# Mutating a minibinder against anaerobic ribonucleoside-triphosphate reductase-activating protein

The binder covers a surface of anaerobic ribonucleoside-triphosphate reductase-activating protein made mostly of loops. A largely hydrophobic stretch is flanked by aromatic residues on strands and by an arginine-bearing loop.

Target sequence: MRYHQYYPVDIVNGPGTRCTLFVSGCVHECPGCYNKSTWRLNSGQPFTKEMEDKIIADLNDTRIHRQGISLSGGDPLHPQNVPDILALVQRIHAECPGKDIWVWTGYRLDELNAAQMQVVNLINVLVDGKFVQDLKDPALIWRGSSNQVVHHLR

Starting binder, 91 residues: GSSDDSNNEFLELLKELVRNYPEDEDEEKAIERFIELAKKLDPDILEEIVEALDHALKHYNLSPKRRKALKKFLKHLRAYIKRRRDDDDDD

Co-folded model of the target and the binder:
């Protein structure tokens, strides 16, 4: 997996104070017009063991009370991203007690496959659905368009 | 309190300001209070916050009023960070 940016202290991508990871790669671009979707999957930086270790350390850092982590950017549930995301989420459960996990995805919950559902079964909130410009609503919280849904899973 | 208390107090104030940015004379008081709290933070934490807010300004659909308020807030934070770095470099 690759990522564009990591914010160790973030107050805008979900409730409370959070770690926020913006992954690379999204299936919801216009396929076939350009090879840009392939380049976006290969954009950013490698998600290394050292980056994963830093996330775990930040979530457990007592200098800042963090409520949890937000996973967004491209699509954390893109098939290329799922193995690394699953490993990260499993580690958070094992090593970061009491921290919640929020995921944004352009997929819909009812279209997710078994591998994607392994991730979803371990998170607290899924915000599903692609951004649709014609349904844009700036008054929405944590969503860009009215077709997206905030699922409070646990 | 400890530096942990200062970090969390700053973050709570920042969240309040982003949600309910004050106007006029209340804005000046809020900026002053905010910079006083920023002086107590771990420098690495303050810089991480600035980067996250800068990203939010560039990539989120904020109302014009909230965007203007966050830009003004970031301007003050960056000026403080620059002054602190200049003072440290004089040693």

Every structure here is a prediction, and each binding outcome comes from scoring a modelled interface rather than from measurement.

At the start, binder helix 1 lies against target V9, I11 and I64 and hydrogen-bonds to target T17 and the backbone of R63 and H65. Helix 3 covers target Y7, P8, V9, V12 and F22. Binder D42 and D44 form salt bridges with target R63, while the loop after helix 3 reaches target N13.

## Trial 1: L17V/H55R

L17V/H55R is predicted to weaken binding relative to the starting design. Binder H55, in helix 3, hydrogen-bonds to target Y7 and rests against Y7 and F22. Arginine still touches Y7 but leaves F22 and bonds to the backbone of target V9. The binder shifts, gaining some contacts and losing others, including its D44 salt bridge to target R63. Binder position 17, in helix 1, has no steady target contact either way, so arginine is the likelier cause, though it is not isolated here.

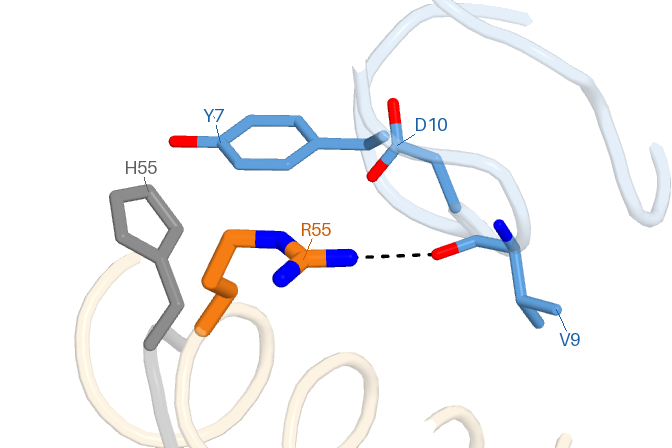
H55R near target Y7, V9 and D10, with the old binder laid onto the new pose, the old side chain gray, the new one orange and target residues blue. In every panel, a dashed line is a polar contact in that particular model; a bond that most other predictions lack is treated as absent in the text.

## Trial 2: K15I/D42E

By the score, K15I/D42E is about level with the starting design, which remains the running best. In helix 1, binder K15 touches target I11 and hydrogen-bonds to T17; isoleucine gives up that bond and lies against target I11 and G16. At binder loop position 42, the longer glutamate preserves the salt bridge to target R63. The mutations may each be neutral, or they may cancel.

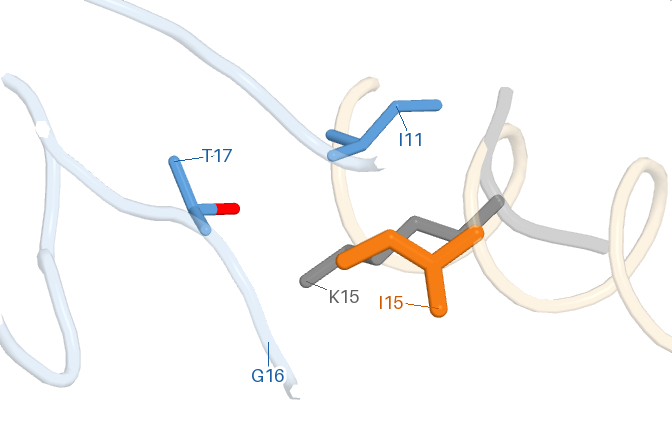
K15I beside target I11, G16 and T17.

## Trial 3: D4A/V18M

D4A/V18M is predicted to stabilize the complex and becomes the running best. Both sites lie in helix 1, and their own contacts hardly change: alanine touches target R63 as aspartate does, and methionine, like valine, only grazes target I11. Elsewhere, binder A52 gains contact with target D10, and binder N61 with target Y34. Alanine and methionine generally suit helices better than the residues they replace, which may contribute, but neither can be credited alone.

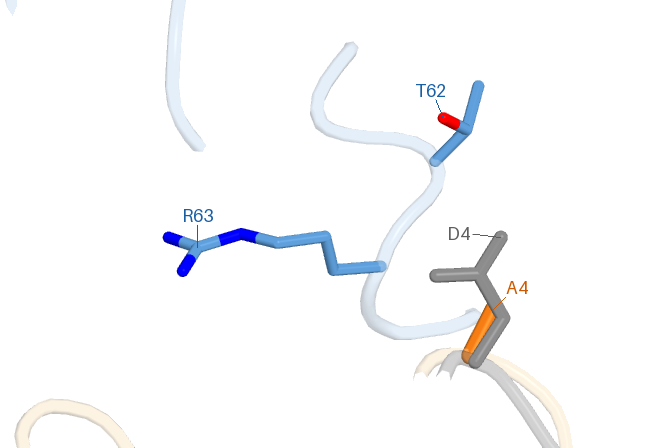
D4A beside target T62 and R63.

## Trial 4: R66D

R66D is inferior to the running best by the score and is dropped. Binder R66, in helix 4, only brushes target I11 and V12, and aspartate makes no steady target contact. So small a contact change explains little; the charge reversal or aspartate's poor fit to helices may matter.

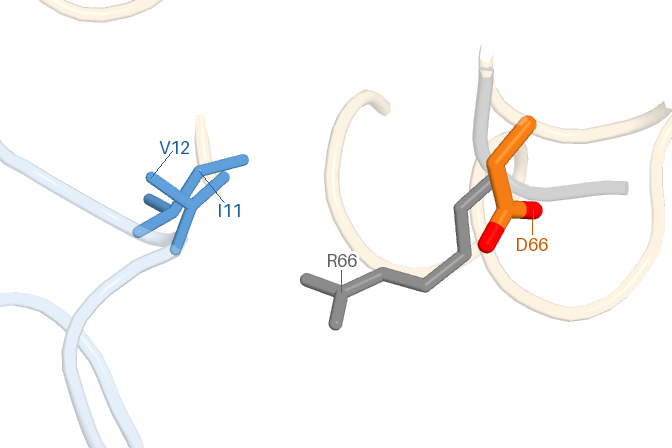
R66D with target I11 and V12.

## Trial 5: A4L/K15I

A4L/K15I leaves predicted binding about unchanged, so the running best stands. Binder A4 touches target R63, whereas the larger leucine finds no lasting contact. Isoleucine at binder position 15 keeps lysine's contacts with target I11 and G16 but cannot hydrogen-bond to T17. Binder A52 also loses target D10. The pairing again obscures what each mutation does.

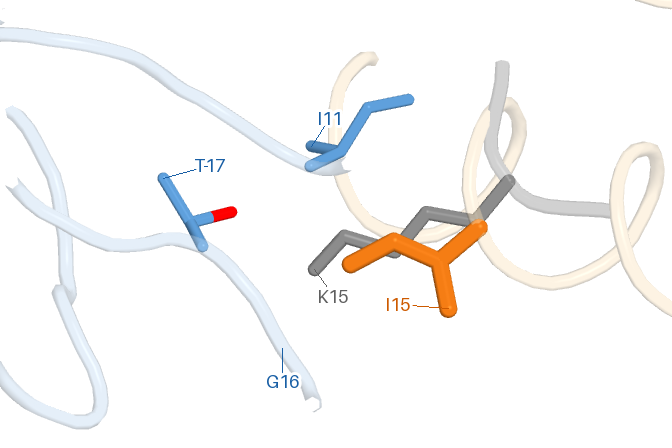
K15I with target I11, G16 and T17.

## Trial 6: Y60F

Y60F is expected neither to help nor to hurt, and is not kept. Binder Y60, in the loop after helix 3, lies against target N13 and F22 and hydrogen-bonds to N13. Phenylalanine lacks the hydroxyl and loses the bond, but retains both neighbors and adds target V12. Binder N61 loses target Y34. The added nonpolar contact may offset these losses.

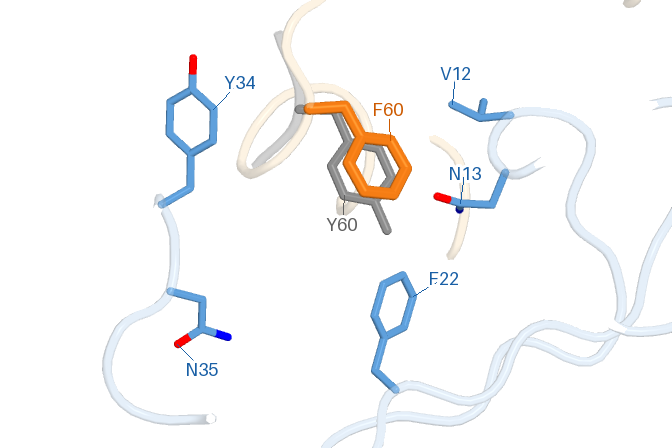
Y60F among target V12, N13, F22, Y34 and N35.

## Trial 7: H55N/Y60M

Together, H55N/Y60M are predicted to destabilize the complex relative to the running best. Asparagine at binder position 55 still touches target Y7, but without histidine's hydrogen bond or its contact with F22. Methionine at binder position 60 meets target V12 in place of N13 and F22. Binder A52 and L53 lose contacts too. Uncovering the target's aromatic patch and losing polar bonds could both be costly, and the mutations' shares cannot be separated.

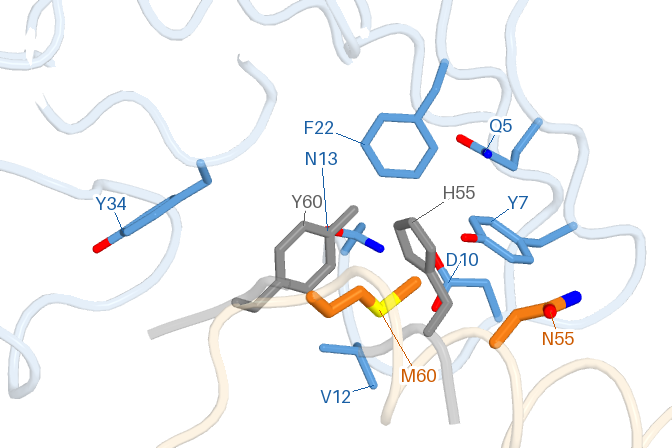
H55N/Y60M with target Q5, Y7, D10, V12, N13, F22 and Y34.

## Trial 8: H55Y

H55Y is expected to hurt binding, and the running best keeps its histidine. Tyrosine preserves contact with target Y7 and F22 but hydrogen-bonds to target N35 instead of Y7, while binder A52 loses target D10. An aromatic ring alone seems insufficient here; the more compact histidine may let helix 3 sit better.

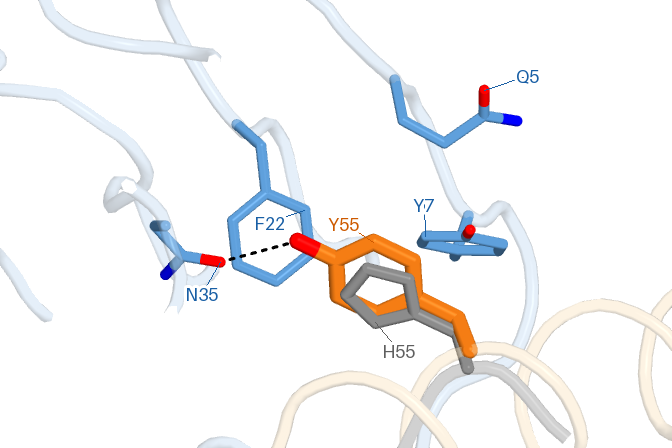
H55Y near target Q5, Y7, F22 and N35.

## Trial 9: K15I

K15I alone is predicted to strengthen binding and joins D4A/V18M in the running best. Isoleucine retains contact with target I11 and G16. Lysine's hydrogen bond to target T17 disappears, but binder L11 now touches that threonine. A branched hydrophobic side chain plausibly suits this nonpolar spot better than a flexible, charged one. The comparison suggests that A4L masks the benefit in trial 5. Trial 2 is harder to interpret because it both includes D42E and lacks D4A/V18M.

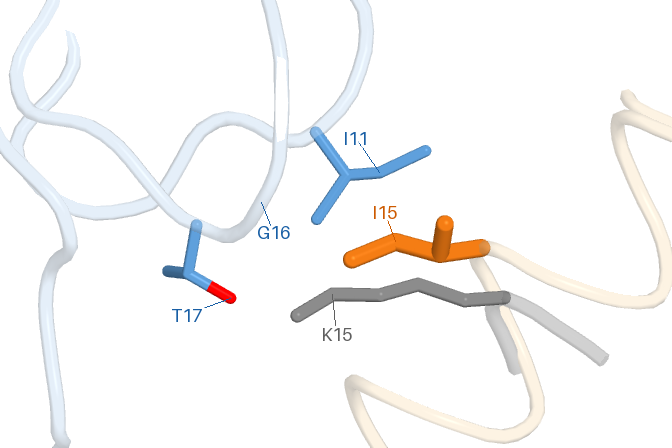
K15I next to target I11, G16 and T17.

## Trial 10: I49L/R66G

The score barely distinguishes I49L/R66G from the running best, and neither mutation is carried forward. At binder position 49, in helix 3, leucine meets target V9 just as isoleucine does. Nearby contacts rearrange, with binder I45 gaining target V9 as binder L11 loses it. Glycine removes binder R66's faint contact with target V12. Unless leucine compensates, this suggests that trial 4 reflects the arrival of aspartate more than the loss of arginine.

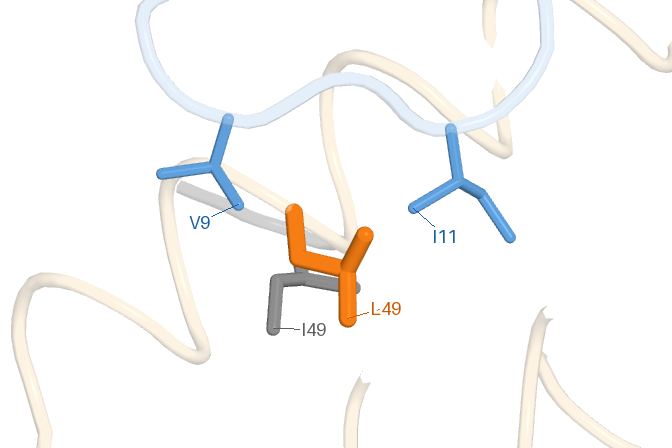
I49L beside target V9 and I11.

## Trial 11: N8S/S63A

N8S/S63A is predicted to weaken binding greatly and is discarded. Binder N8, in helix 1, fits against target I64 and H65 and hydrogen-bonds to the H65 backbone. Serine scarcely reaches H65, probably because it is too short. Binder loop position 63 only skims target P138 as either serine or alanine. The contacts point to N8S, although an effect of S63A on the binder's loop cannot be excluded.

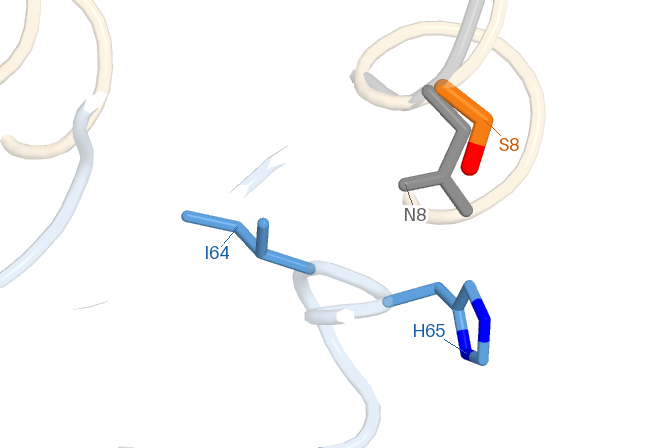
N8S beside target I64 and H65.

## Trial 12: H55R

On its own, H55R is far inferior to the running best by the score. Binder H55 here rests against target Y7 and F22 without a hydrogen bond. As in trial 1, arginine keeps Y7, leaves F22 and bonds to the backbone of target V9, and the pose shifts. Despite some new contacts, binder L11 loses target V9, binder L14 loses target I11, and binder D42 loses its salt bridge to target R63. The long side chain appears to gain its bond at the expense of the wider interface.

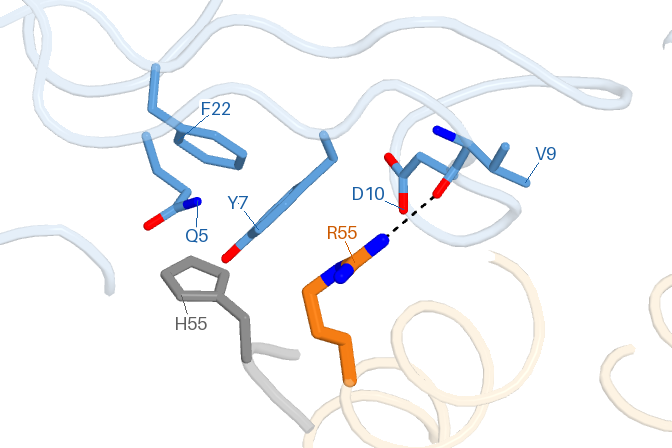
H55R with target Q5, Y7, V9, D10 and F22, the old binder laid onto the new pose.

## Trial 13: L14W/I15S

L14W/I15S is predicted to destabilize the complex severely. In the running best, binder L14 and I15 cover target I11 from helix 1, with I15 also meeting target G16. The variant cannot be placed reliably on the target, so its contacts are unknown. Tryptophan may crowd the site and serine may remove useful hydrophobic surface, but neither effect is isolated.

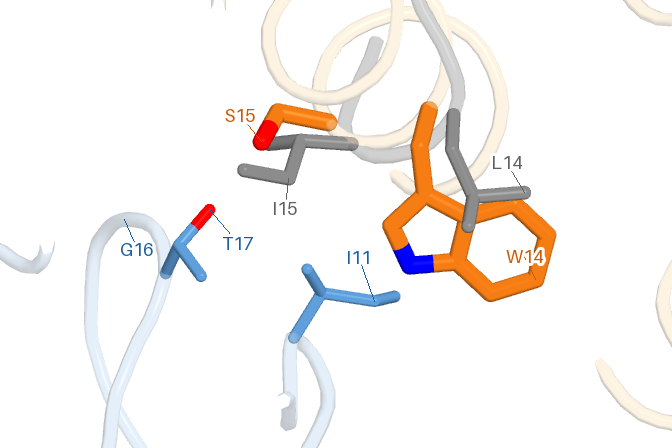
L14W/I15S near target I11, G16 and T17, the variant laid onto the earlier design's pose.

## Trial 14: Y60Q

Y60Q is predicted to strengthen binding greatly and enters the running best. Binder Y60 lies against target V12, N13 and F22 and hydrogen-bonds to N13; glutamine keeps only the hydrogen bond. The contacts do not explain so large a gain. Perhaps a slim amide pairs with N13 without having to accommodate a ring, an option that neither phenylalanine nor methionine offers.

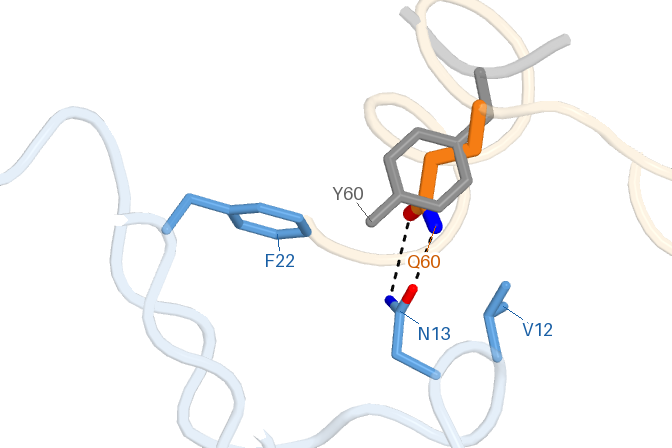
Y60Q beside target V12, N13 and F22.

## Trial 15: V50A

Compared with the running best, V50A is expected to hurt, and it is not kept. Neither side chain at this helix 3 position steadily contacts the target. Even so, binder N8 and L11 lose contact with target I64, and binder M18 with target I11, while binder N7 and N61 gain contacts. Valine may support the binder's own fold and thereby position helix 1.

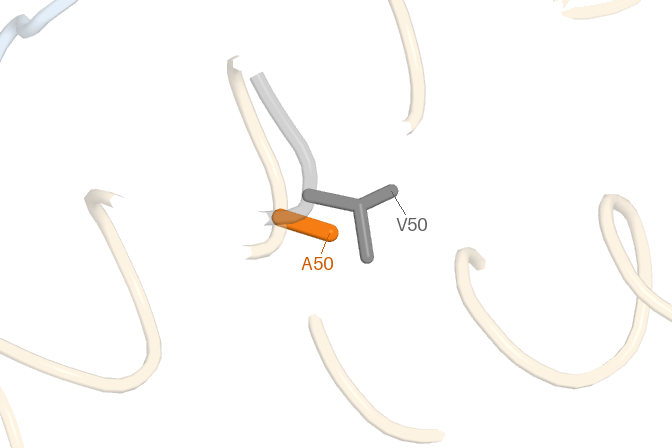
V50A, with no target residue close enough to be drawn.

## The final design and what the target favors

The overall best is the trial 14 design, D4A/K15I/V18M/Y60Q. It is far superior to the start by the score, and its interface is confidently predicted.

Final sequence: GSSADSNNEFLELLIELMRNYPEDEDEEKAIERFIELAKKLDPDILEEIVEALDHALKHQNLSPKRRKALKKFLKHLRAYIKRRRDDDDDD

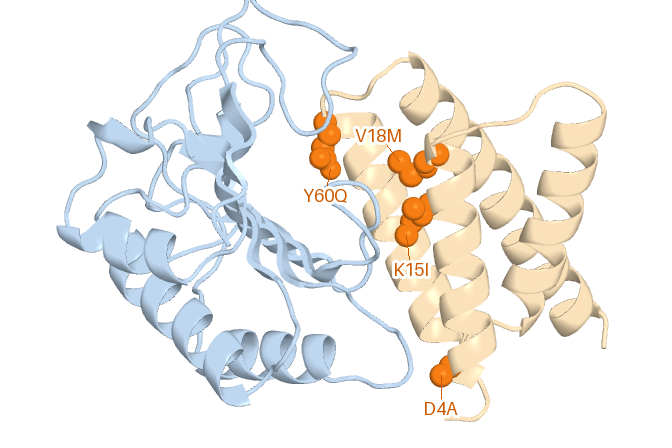
The final complex, with the target pale blue, the binder pale orange and side chains that differ from the start as orange spheres.

The predictions favor medium-sized hydrophobic side chains over target V9, I11, V12 and I64, supplied by binder L11, L14, I15, M18, I45, I49 and L53, alongside the small A52 and A56. At binder position 15, isoleucine is preferred to lysine when changed alone.

Around this patch, they favor polar groups of suitable reach: binder N7 and N8 at the backbone of target R63 and H65, acidic residues at binder positions 42 and 44 facing target R63, and glutamine at binder position 60 for target N13. Against target Y7 and F22, histidine is the best residue tried at binder position 55.

The predictions disfavor arginine or tyrosine at binder position 55, aspartate at 66 and alanine at 50, even though that last site lies off the interface. With less certainty about the individual mutations, they also argue against shortening binder N8 and against combining a bulky residue at binder position 14 with a small polar one at 15.